# Side-chain swaps in a nanobody against an acyl carrier protein

The target was an acyl carrier protein from Eubacteriales: MEFERIKEIISQQLGVNAESITMETSFTDDLGADSLDLVELVMALEEEFDIEMPDDEIENIKTVSDAVSFLKELL

The starting nanobody, numbered sequentially rather than by an antibody scheme, was: DVQLQASGGGSVQAGGSLRLSCVASQNLSRKYLLGWYRQVPGSQRERVALIYGGLPFIAGSVEGRFTISRDNAKNSIYLQMNNLKPEDSAVYYCRARHYGDYWGQGTQVTVSS

This is the structural model for those sequences.
Amino acid sequence: MEFERIKEIISQQLGVNAESITMETSFTDDLGADSLDLVELVMALEEEFDIEMPDDEIENIKTVSDAVSFLKELL
Amino acid sequence: DVQLQASGGGSVQAGGSLRLSCVASQNLSRKYLLGWYRQVPGSQRERVALIYGGLPFIAGSVEGRFTISRDNAKNSIYLQMNNLKPEDSAVYYCRARHYGDYWGQGTQVTVSS
């Protein structure tokens, strides 16, 4: 359930097709996100799920599975 | 409602430095995404640097030359611009985002060769 909501947010923020996104998708390598894109994506996820991501965890988010795992730990 | 006041722009020769300041009308929590954007006439505003929590994020085009910081006691964010190039000439805007979206009025930076 979180994965489908996360895919939609990624699609909206990065302008990519949600159907092309998998758990293994890398934000930088596969989707072309830079560090500015990533911090805006993190803020969008925090707002969608009403959570707060610690600074050191923001730097650890590399793939879609990283984002999904972290959100599951906070929910 | 957050008001932002940008200052510190001016004219410098290439290779010079400037420090931009942006003062907020109230204390901003660490969850505000704060940043600097710039715009040349006829172009869209581009992101220059963002700060979220305690983490700075810098655009690749200015990495190594620009630094973003914040001073919570003064409700301020700063952009230190070193080794300025004519390509850096623009109006620089500060921005604060946290559910709301607030912009400063801008400050002109002009770099002559």

All structures and binding changes described here are computational predictions, not experimental observations.

## Trial 1: Lys31Asn/Leu33Met

Our calculations indicated that Lys31Asn/Leu33Met, in CDR1, disfavored complex formation relative to the template (the best design so far, here the starting one). The binder's Lys31 had formed a salt bridge with target Glu46, whereas asparagine only grazed target Glu52. Methionine kept leucine's packing on target Val39 and Met43 and added Glu40, but binder Arg97 lost its bridge to Glu40. The missing charge pairs may have outweighed the extra packing.

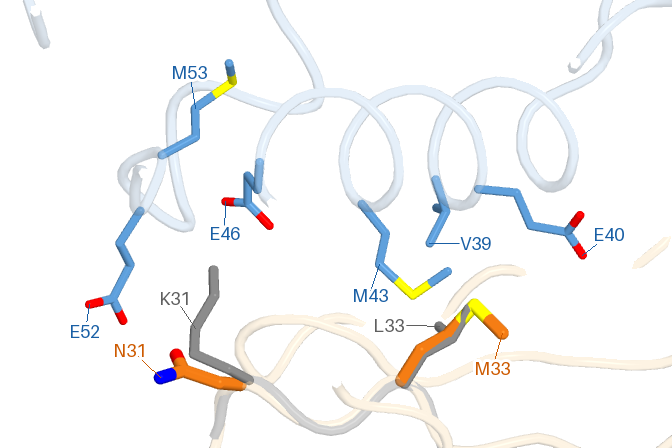
Leu33Met and Lys31Asn near target Val39, Glu40, Met43, Glu46 and Glu52, with old side chains gray, new ones orange and target residues blue. In every panel, a dashed line is a polar contact in that particular model; a bond that most other predictions lack is treated as absent in the text.

## Trial 2: Leu55Gly

Introduced into the template, Leu55Gly produced a loss in predicted binding. This CDR2 leucine had rested against target Asp55 and Ile58, and glycine, having no side chain, made no lasting contact. Nothing appeared to make up for that packing, so the leucine stayed.

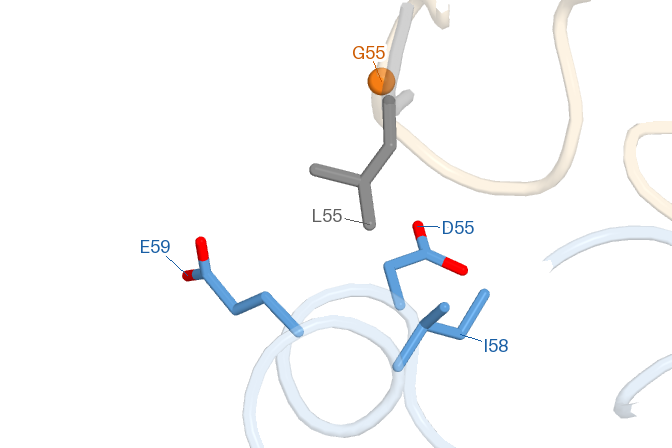
Leu55Gly beside target Asp55, Ile58 and Glu59.

## Trial 3: Tyr99Lys

Tyr99Lys, compared with the template, gave roughly equivalent computed binding. The CDR3 tyrosine had lain against target Glu47, which lysine only brushed, forming no salt bridge despite its opposite charge. The ring probably contributed little, and the template was unchanged.

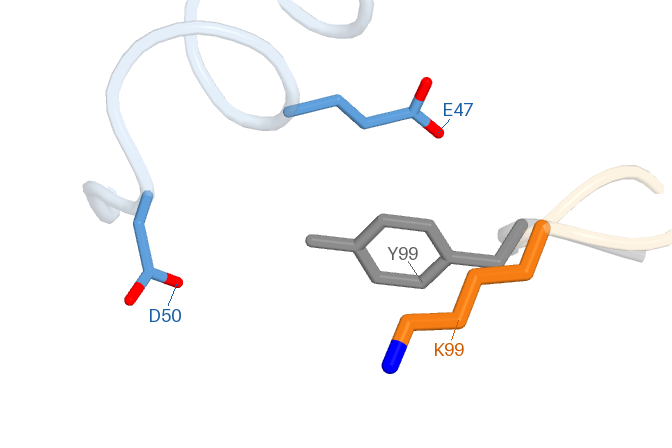
Tyr99Lys beside target Glu47 and Asp50.

## Trial 4: Lys31Asn/Gly53Arg

Against the template, Lys31Asn/Gly53Arg was predicted to make the nanobody a better binder. In CDR2, Gly53 had scarcely reached target Asp55. Arginine bridged to target Glu46, Glu52 and Asp55 and hydrogen-bonded to the backbone of target Met53. Its broad, positively charged tip suits such a cluster of carboxylates.

Binder Asn31 gave up lysine's bridge to target Glu46 but hydrogen-bonded to target Glu52, which also gained a bridge from binder Arg30. The contacts pointed to Arg53 as the likelier contributor, though this trial could not separate the swaps. Both entered the template.

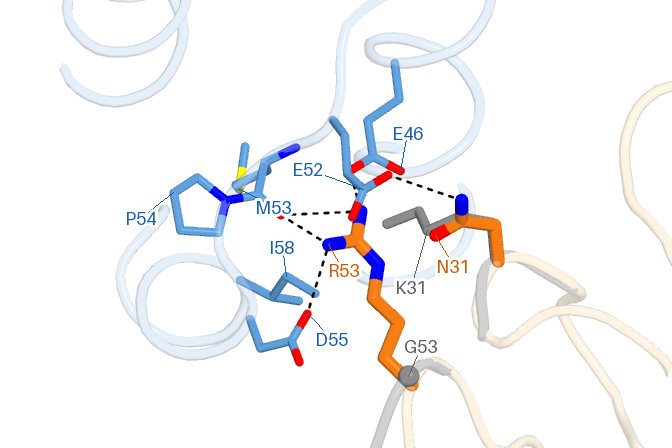
Gly53Arg and Lys31Asn near target Glu46, Glu52, Met53 and Asp55.

## Trial 5: Arg53His/Ala59Tyr

Following Arg53His/Ala59Tyr, the nanobody was predicted to bind much more weakly than the template. No reliable complex emerged, so new contacts could not be read. Histidine is shorter than arginine and mostly neutral, making it an unlikely substitute at the acidic cluster. The other CDR2 swap put a large ring where alanine had just skimmed target Leu36, and may also have hurt.

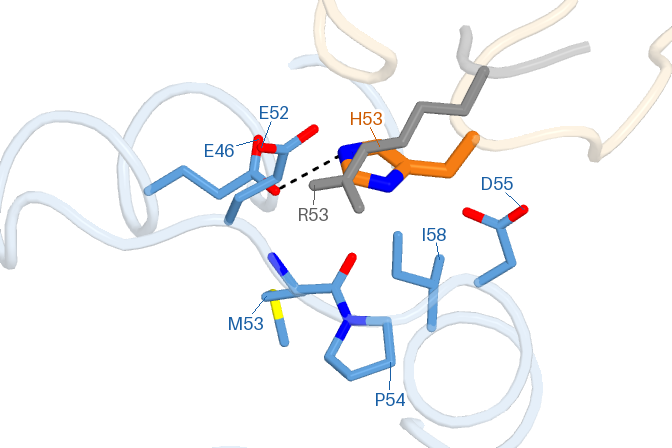
Arg53His near target Glu46, Glu52, Met53 and Asp55.

## Trial 6: Asn31Ile/Phe57Tyr/Ile58Tyr/Arg97His

The Asn31Ile/Phe57Tyr/Ile58Tyr/Arg97His variant bound far worse than the template in the model. Isoleucine could not keep asparagine's hydrogen bond to target Glu52, and neighboring binder Arg30 lost its bridges to target Glu52 and Asp55. In CDR3, His97 still packed on target Met43 but traded arginine's bridge to target Glu40 for a hydrogen bond to Glu47.

The two CDR2 tyrosines largely repeated the old contacts, with position 57 on target Val39 and position 58 grazing target Ser35 and Leu36. The lost polar contacts were therefore the likelier cause.

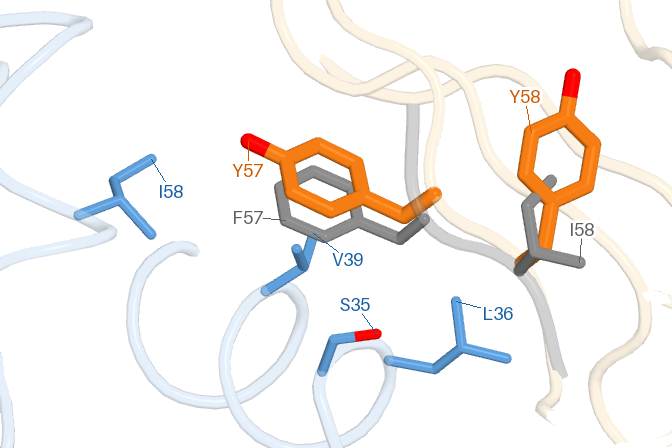
Phe57Tyr and Ile58Tyr beside target Ser35, Leu36, Val39 and Ile58.

## Trial 7: Asn31Phe/Phe57Tyr/Ile58Tyr/Arg97His

Our calculations indicated that Asn31Phe/Phe57Tyr/Ile58Tyr/Arg97His disfavored binding relative to the template. The same salt bridges and hydrogen bond disappeared as in trial 6, but the setback was smaller, and only binder position 31 differed. Phenylalanine itself held no stable contact. Its neighbor Tyr32, however, now packed on target Met43 and Glu47 and hydrogen-bonded to the latter, perhaps softening the loss.

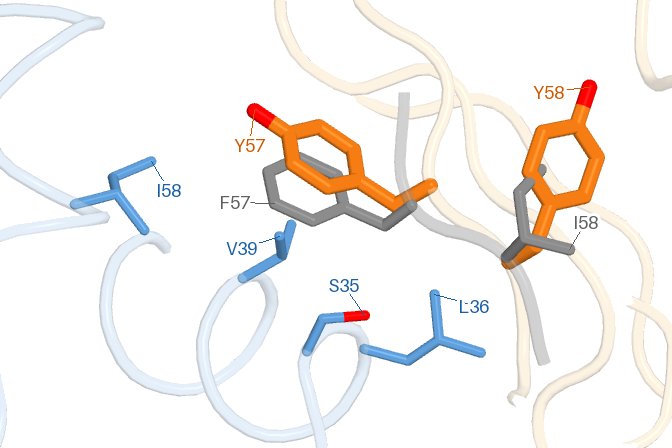
Phe57Tyr and Ile58Tyr near target Ser35, Leu36, Val39 and Ile58.

## Trial 8: Leu50Asn/Tyr52Phe/Arg53Asn/Phe57Lys

Introduced into the template, Leu50Asn/Tyr52Phe/Arg53Asn/Phe57Lys produced a large loss in predicted binding. The model could not place this variant with confidence. In the template's CDR2, Leu50 had covered target Leu36 and Val39, and Phe57 had also packed on Val39. Polar replacements would suit that greasy surface poorly. The other swaps removed the Tyr52 hydroxyl and Arg53 charge, both partners of target Glu46, so no single cause could be assigned.

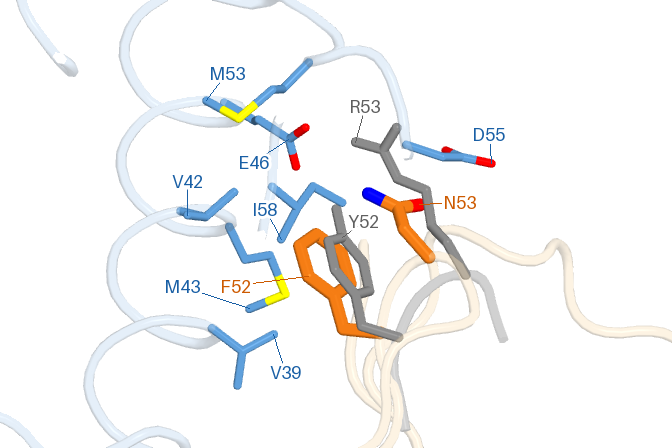
Arg53Asn and Tyr52Phe, laid onto the template's pose, near target Val39, Met43, Glu46 and Asp55.

## Trial 9: Leu50Glu/Tyr52Phe/Arg53Tyr/Arg97Lys

Leu50Glu/Tyr52Phe/Arg53Tyr/Arg97Lys, compared with the template, gave much looser computed binding. Again there was no trustworthy complex. Binder Leu50 had touched target Glu40 as well as the hydrophobic patch, so glutamate there risked repulsion. The binder's polar links from positions 52 and 53 to target Glu46 were also disturbed, whereas Lys97 at least kept the charge that had paired with target Glu40.

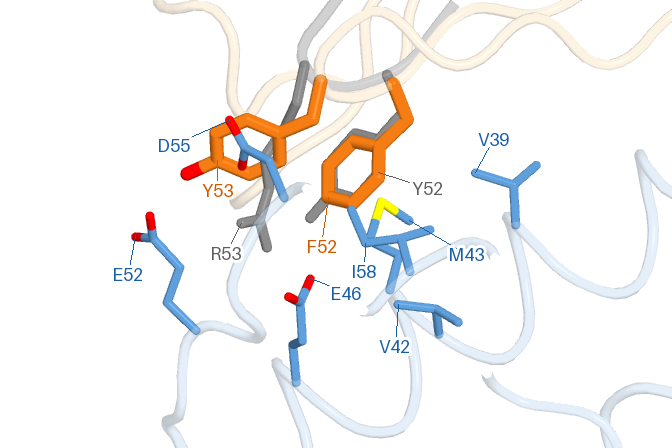
Arg53Tyr and Tyr52Phe, laid onto the template's pose, near target Met43, Glu46, Glu52 and Asp55.

## Trial 10: Ser29Asp/Leu33Met/Ile58Tyr/Tyr99Lys

Against the template, Ser29Asp/Leu33Met/Ile58Tyr/Tyr99Lys was predicted to yield a better binder. Met33 extended leucine's packing on target Val39 and Met43 to Glu40. Binder Tyr58 hydrogen-bonded through its backbone to target Ser35, which isoleucine had only brushed. Lys99 surrendered tyrosine's contacts with target Glu47, while binder His98 settled against target Met43. Position 29, in CDR1, had no persistent contact before or after.

Three of these swaps had appeared in losing or neutral variants, and the contacts did not reveal which mattered here. All four entered the template.

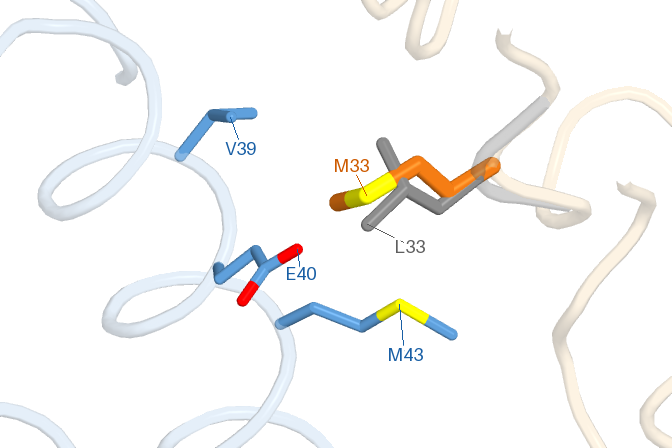
Leu33Met beside target Val39, Glu40 and Met43.

## Trial 11: Tyr52Leu/Tyr58Trp

Following Tyr52Leu/Tyr58Trp, the nanobody was expected to bind more weakly than the template. Binder Tyr52 had spanned target Val39, Met43, Glu46 and Ile58, offering a ring for packing and a hydroxyl for Glu46. Leucine reached only Val39. Trp58 lost the backbone hydrogen bond to target Ser35, and binder Arg30 and Arg53 both let go of target Asp55. Tyrosine's reach at position 52 plausibly helped seat the surrounding loop.

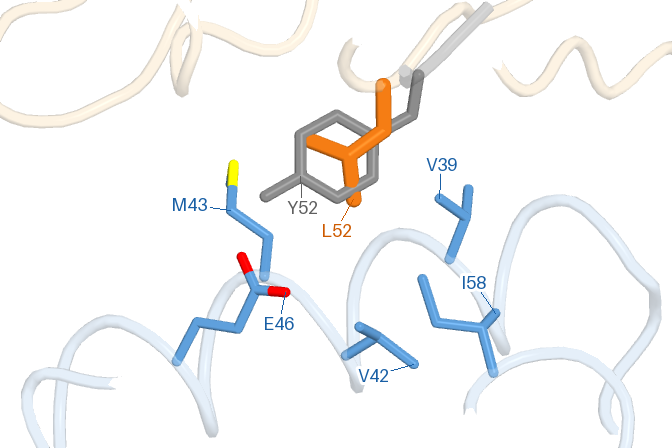
Tyr52Leu near target Val39, Met43, Glu46 and Ile58.

## Trial 12: Tyr52Asn/Phe57Trp

The Tyr52Asn/Phe57Trp variant bound far worse than the template in the model. Its placement was too uncertain to show contacts. Asparagine can hydrogen-bond but lacks the length and ring with which tyrosine had covered target Val39 and Met43. Tryptophan may also have crowded the spot where binder Phe57 had met target Ser35 and Val39.

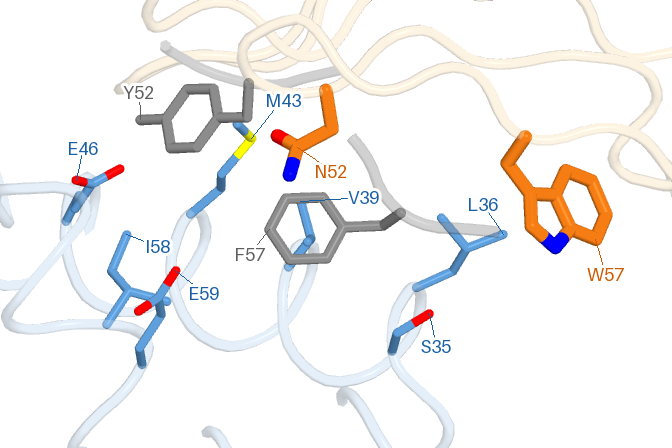
Tyr52Asn and Phe57Trp near target Ser35, Val39, Met43 and Glu46.

## Trial 13: Arg53Gly/Tyr58Arg

Our calculations indicated that Arg53Gly/Tyr58Arg strongly disfavored complex formation relative to the template. Restoring glycine erased the binder's bridges from position 53 to target Glu46, Glu52 and Asp55, and binder Arg30 lost target Glu52 too. The new Arg58 merely skimmed target Ser35 and Leu36, without the earlier backbone hydrogen bond. The net charge was unchanged, suggesting that a positive charge needs an acidic partner within reach.

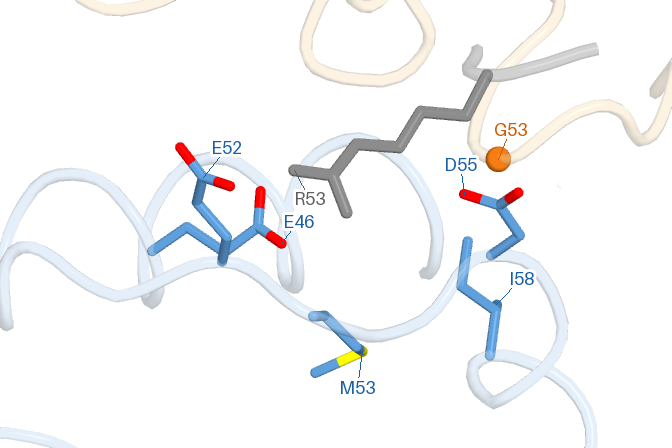
Arg53Gly near target Glu46, Glu52, Met53 and Asp55.

## Trial 14: Arg30Tyr/Leu50Met/Arg53Glu/Leu55Phe

Introduced into the template, Arg30Tyr/Leu50Met/Arg53Glu/Leu55Phe produced a steep loss in predicted binding. No dependable binding geometry was found. Both arginines serving target Glu52 and Asp55 were gone, and one had become a carboxylate likely to repel them. The effects of changing the two leucines, which had packed on target Leu36 and Ile58, could not be separated out.

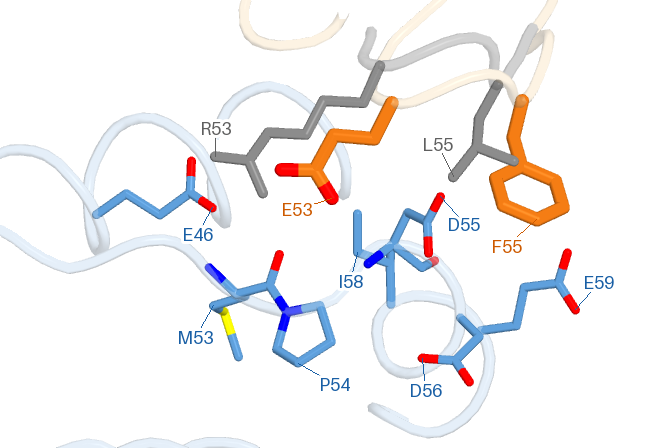
Arg53Glu and Leu55Phe near target Glu46, Asp55, Asp56 and Ile58.

## Trial 15: Arg53Ser

Arg53Ser, compared with the template, gave much looser computed binding. Serine barely reached target Asp55, leaving none of arginine's three salt bridges or its hydrogen bond to the target's Met53 backbone. Binder Arg30 again lost target Glu52. As a lone swap, this isolated the importance of Arg53, probably reflecting both its length and its charge.

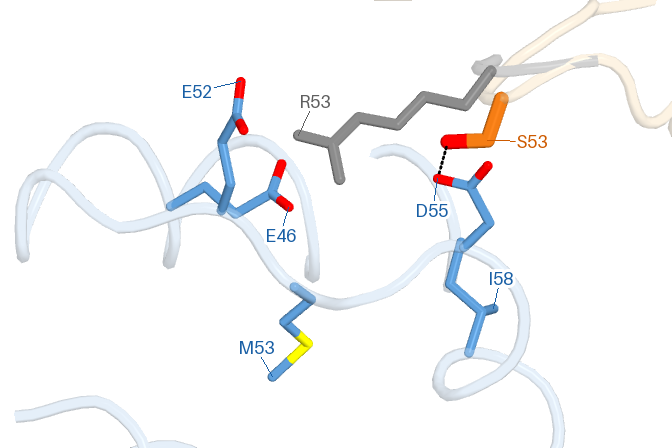
Arg53Ser near target Glu46, Glu52, Met53 and Asp55.

## Trial 16: Arg30Lys/Leu50Tyr/Tyr52Phe/Leu55Ile

Against the template, Arg30Lys/Leu50Tyr/Tyr52Phe/Leu55Ile was predicted to leave a much poorer binder. Lys30 held target Glu52 but not Asp55. Phe52 kept the hydrophobic packing yet, without a hydroxyl, lost target Glu46, and binder Ile55 slipped off target Ile58. Tyr50 gained packing on target Val39 and a hydrogen bond to target Glu40, but binder Arg97 lost its bridge there. Several chemically mild changes had apparently added up.

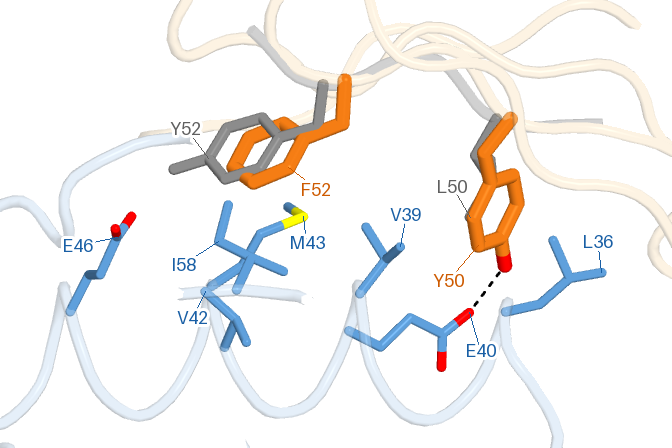
Tyr52Phe and Leu50Tyr near target Leu36, Val39, Glu40, Met43 and Glu46.

## Trial 17: Leu55Gly

Following Leu55Gly, the nanobody was predicted to bind more strongly than the template. Leucine's packing on target Ile58 vanished, as in trial 2, and binder Met33 lost some packing too. This time, however, binder Arg53 formed a backbone-to-backbone hydrogen bond with target Asp56, and binder Arg30 hydrogen-bonded to the backbone of target Met53.

Glycine's small size and flexibility may have let the loop settle closer, a benefit that perhaps depended on Arg53, which was absent in trial 2. The swap entered the template.

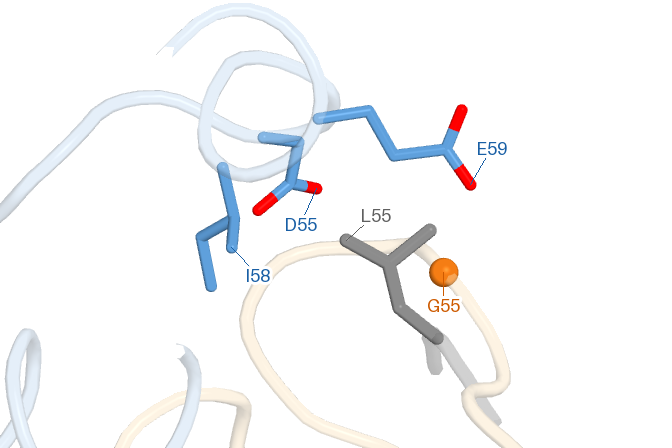
Leu55Gly near target Asp55, Ile58 and Glu59.

## The resulting design

The best design was that of trial 17: DVQLQASGGGSVQAGGSLRLSCVASQNLDRNYMLGWYRQVPGSQRERVALIYRGGPFYAGSVEGRFTISRDNAKNSIYLQMNNLKPEDSAVYYCRARHKGDYWGQGTQVTVSS

It carried Ser29Asp/Lys31Asn/Leu33Met/Gly53Arg/Leu55Gly/Ile58Tyr/Tyr99Lys. It had a confidently modelled interface and was predicted to bind far better than the starting nanobody.

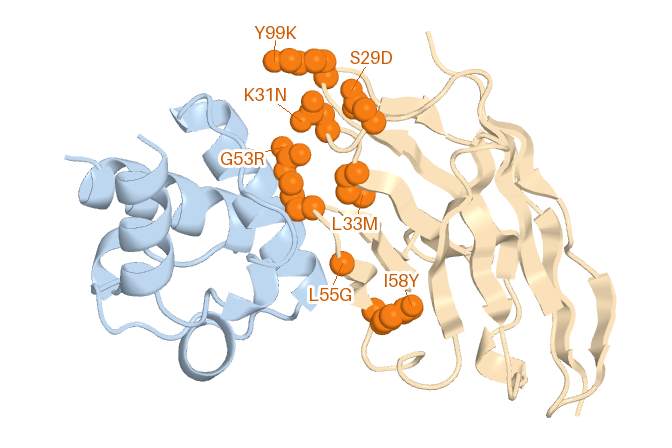
The final complex, with the target pale blue, the binder pale orange and side chains that differ from the start as orange spheres.

## What this target wants from a binder

The predictions favored long, positive side chains placed against the target's acidic clusters. Binder Arg53 had the clearest support. In the final complex it bridged to target Glu46 and hydrogen-bonded to the target backbone, while binder Arg30 paired with target Glu52 and Asp55. The framework's Arg47 bridged to target Asp34, Asp37 and Glu40, though it was never varied.

Between those clusters, the predictions favored nonpolar cover for the helical patch of target Leu36, Val39 and Met43, supplied by binder Met33, Leu50, Tyr52, Phe57 and the stem of Arg97. Tyrosine appeared to suit position 52 because it both packed and hydrogen-bonded to target Glu46. Every variant replacing it fared worse, though always with other swaps present. Binder Tyr58 added a backbone hydrogen bond to target Ser35, while position 99 tolerated lysine.

The predictions argued against replacing binder Arg53 with short, neutral or acidic residues and, less directly, against polar or charged substitutes for Leu50 or a charged one for Phe57. They favored glycine at binder position 55 only in the later template, so a swap is best judged together with the residues around it.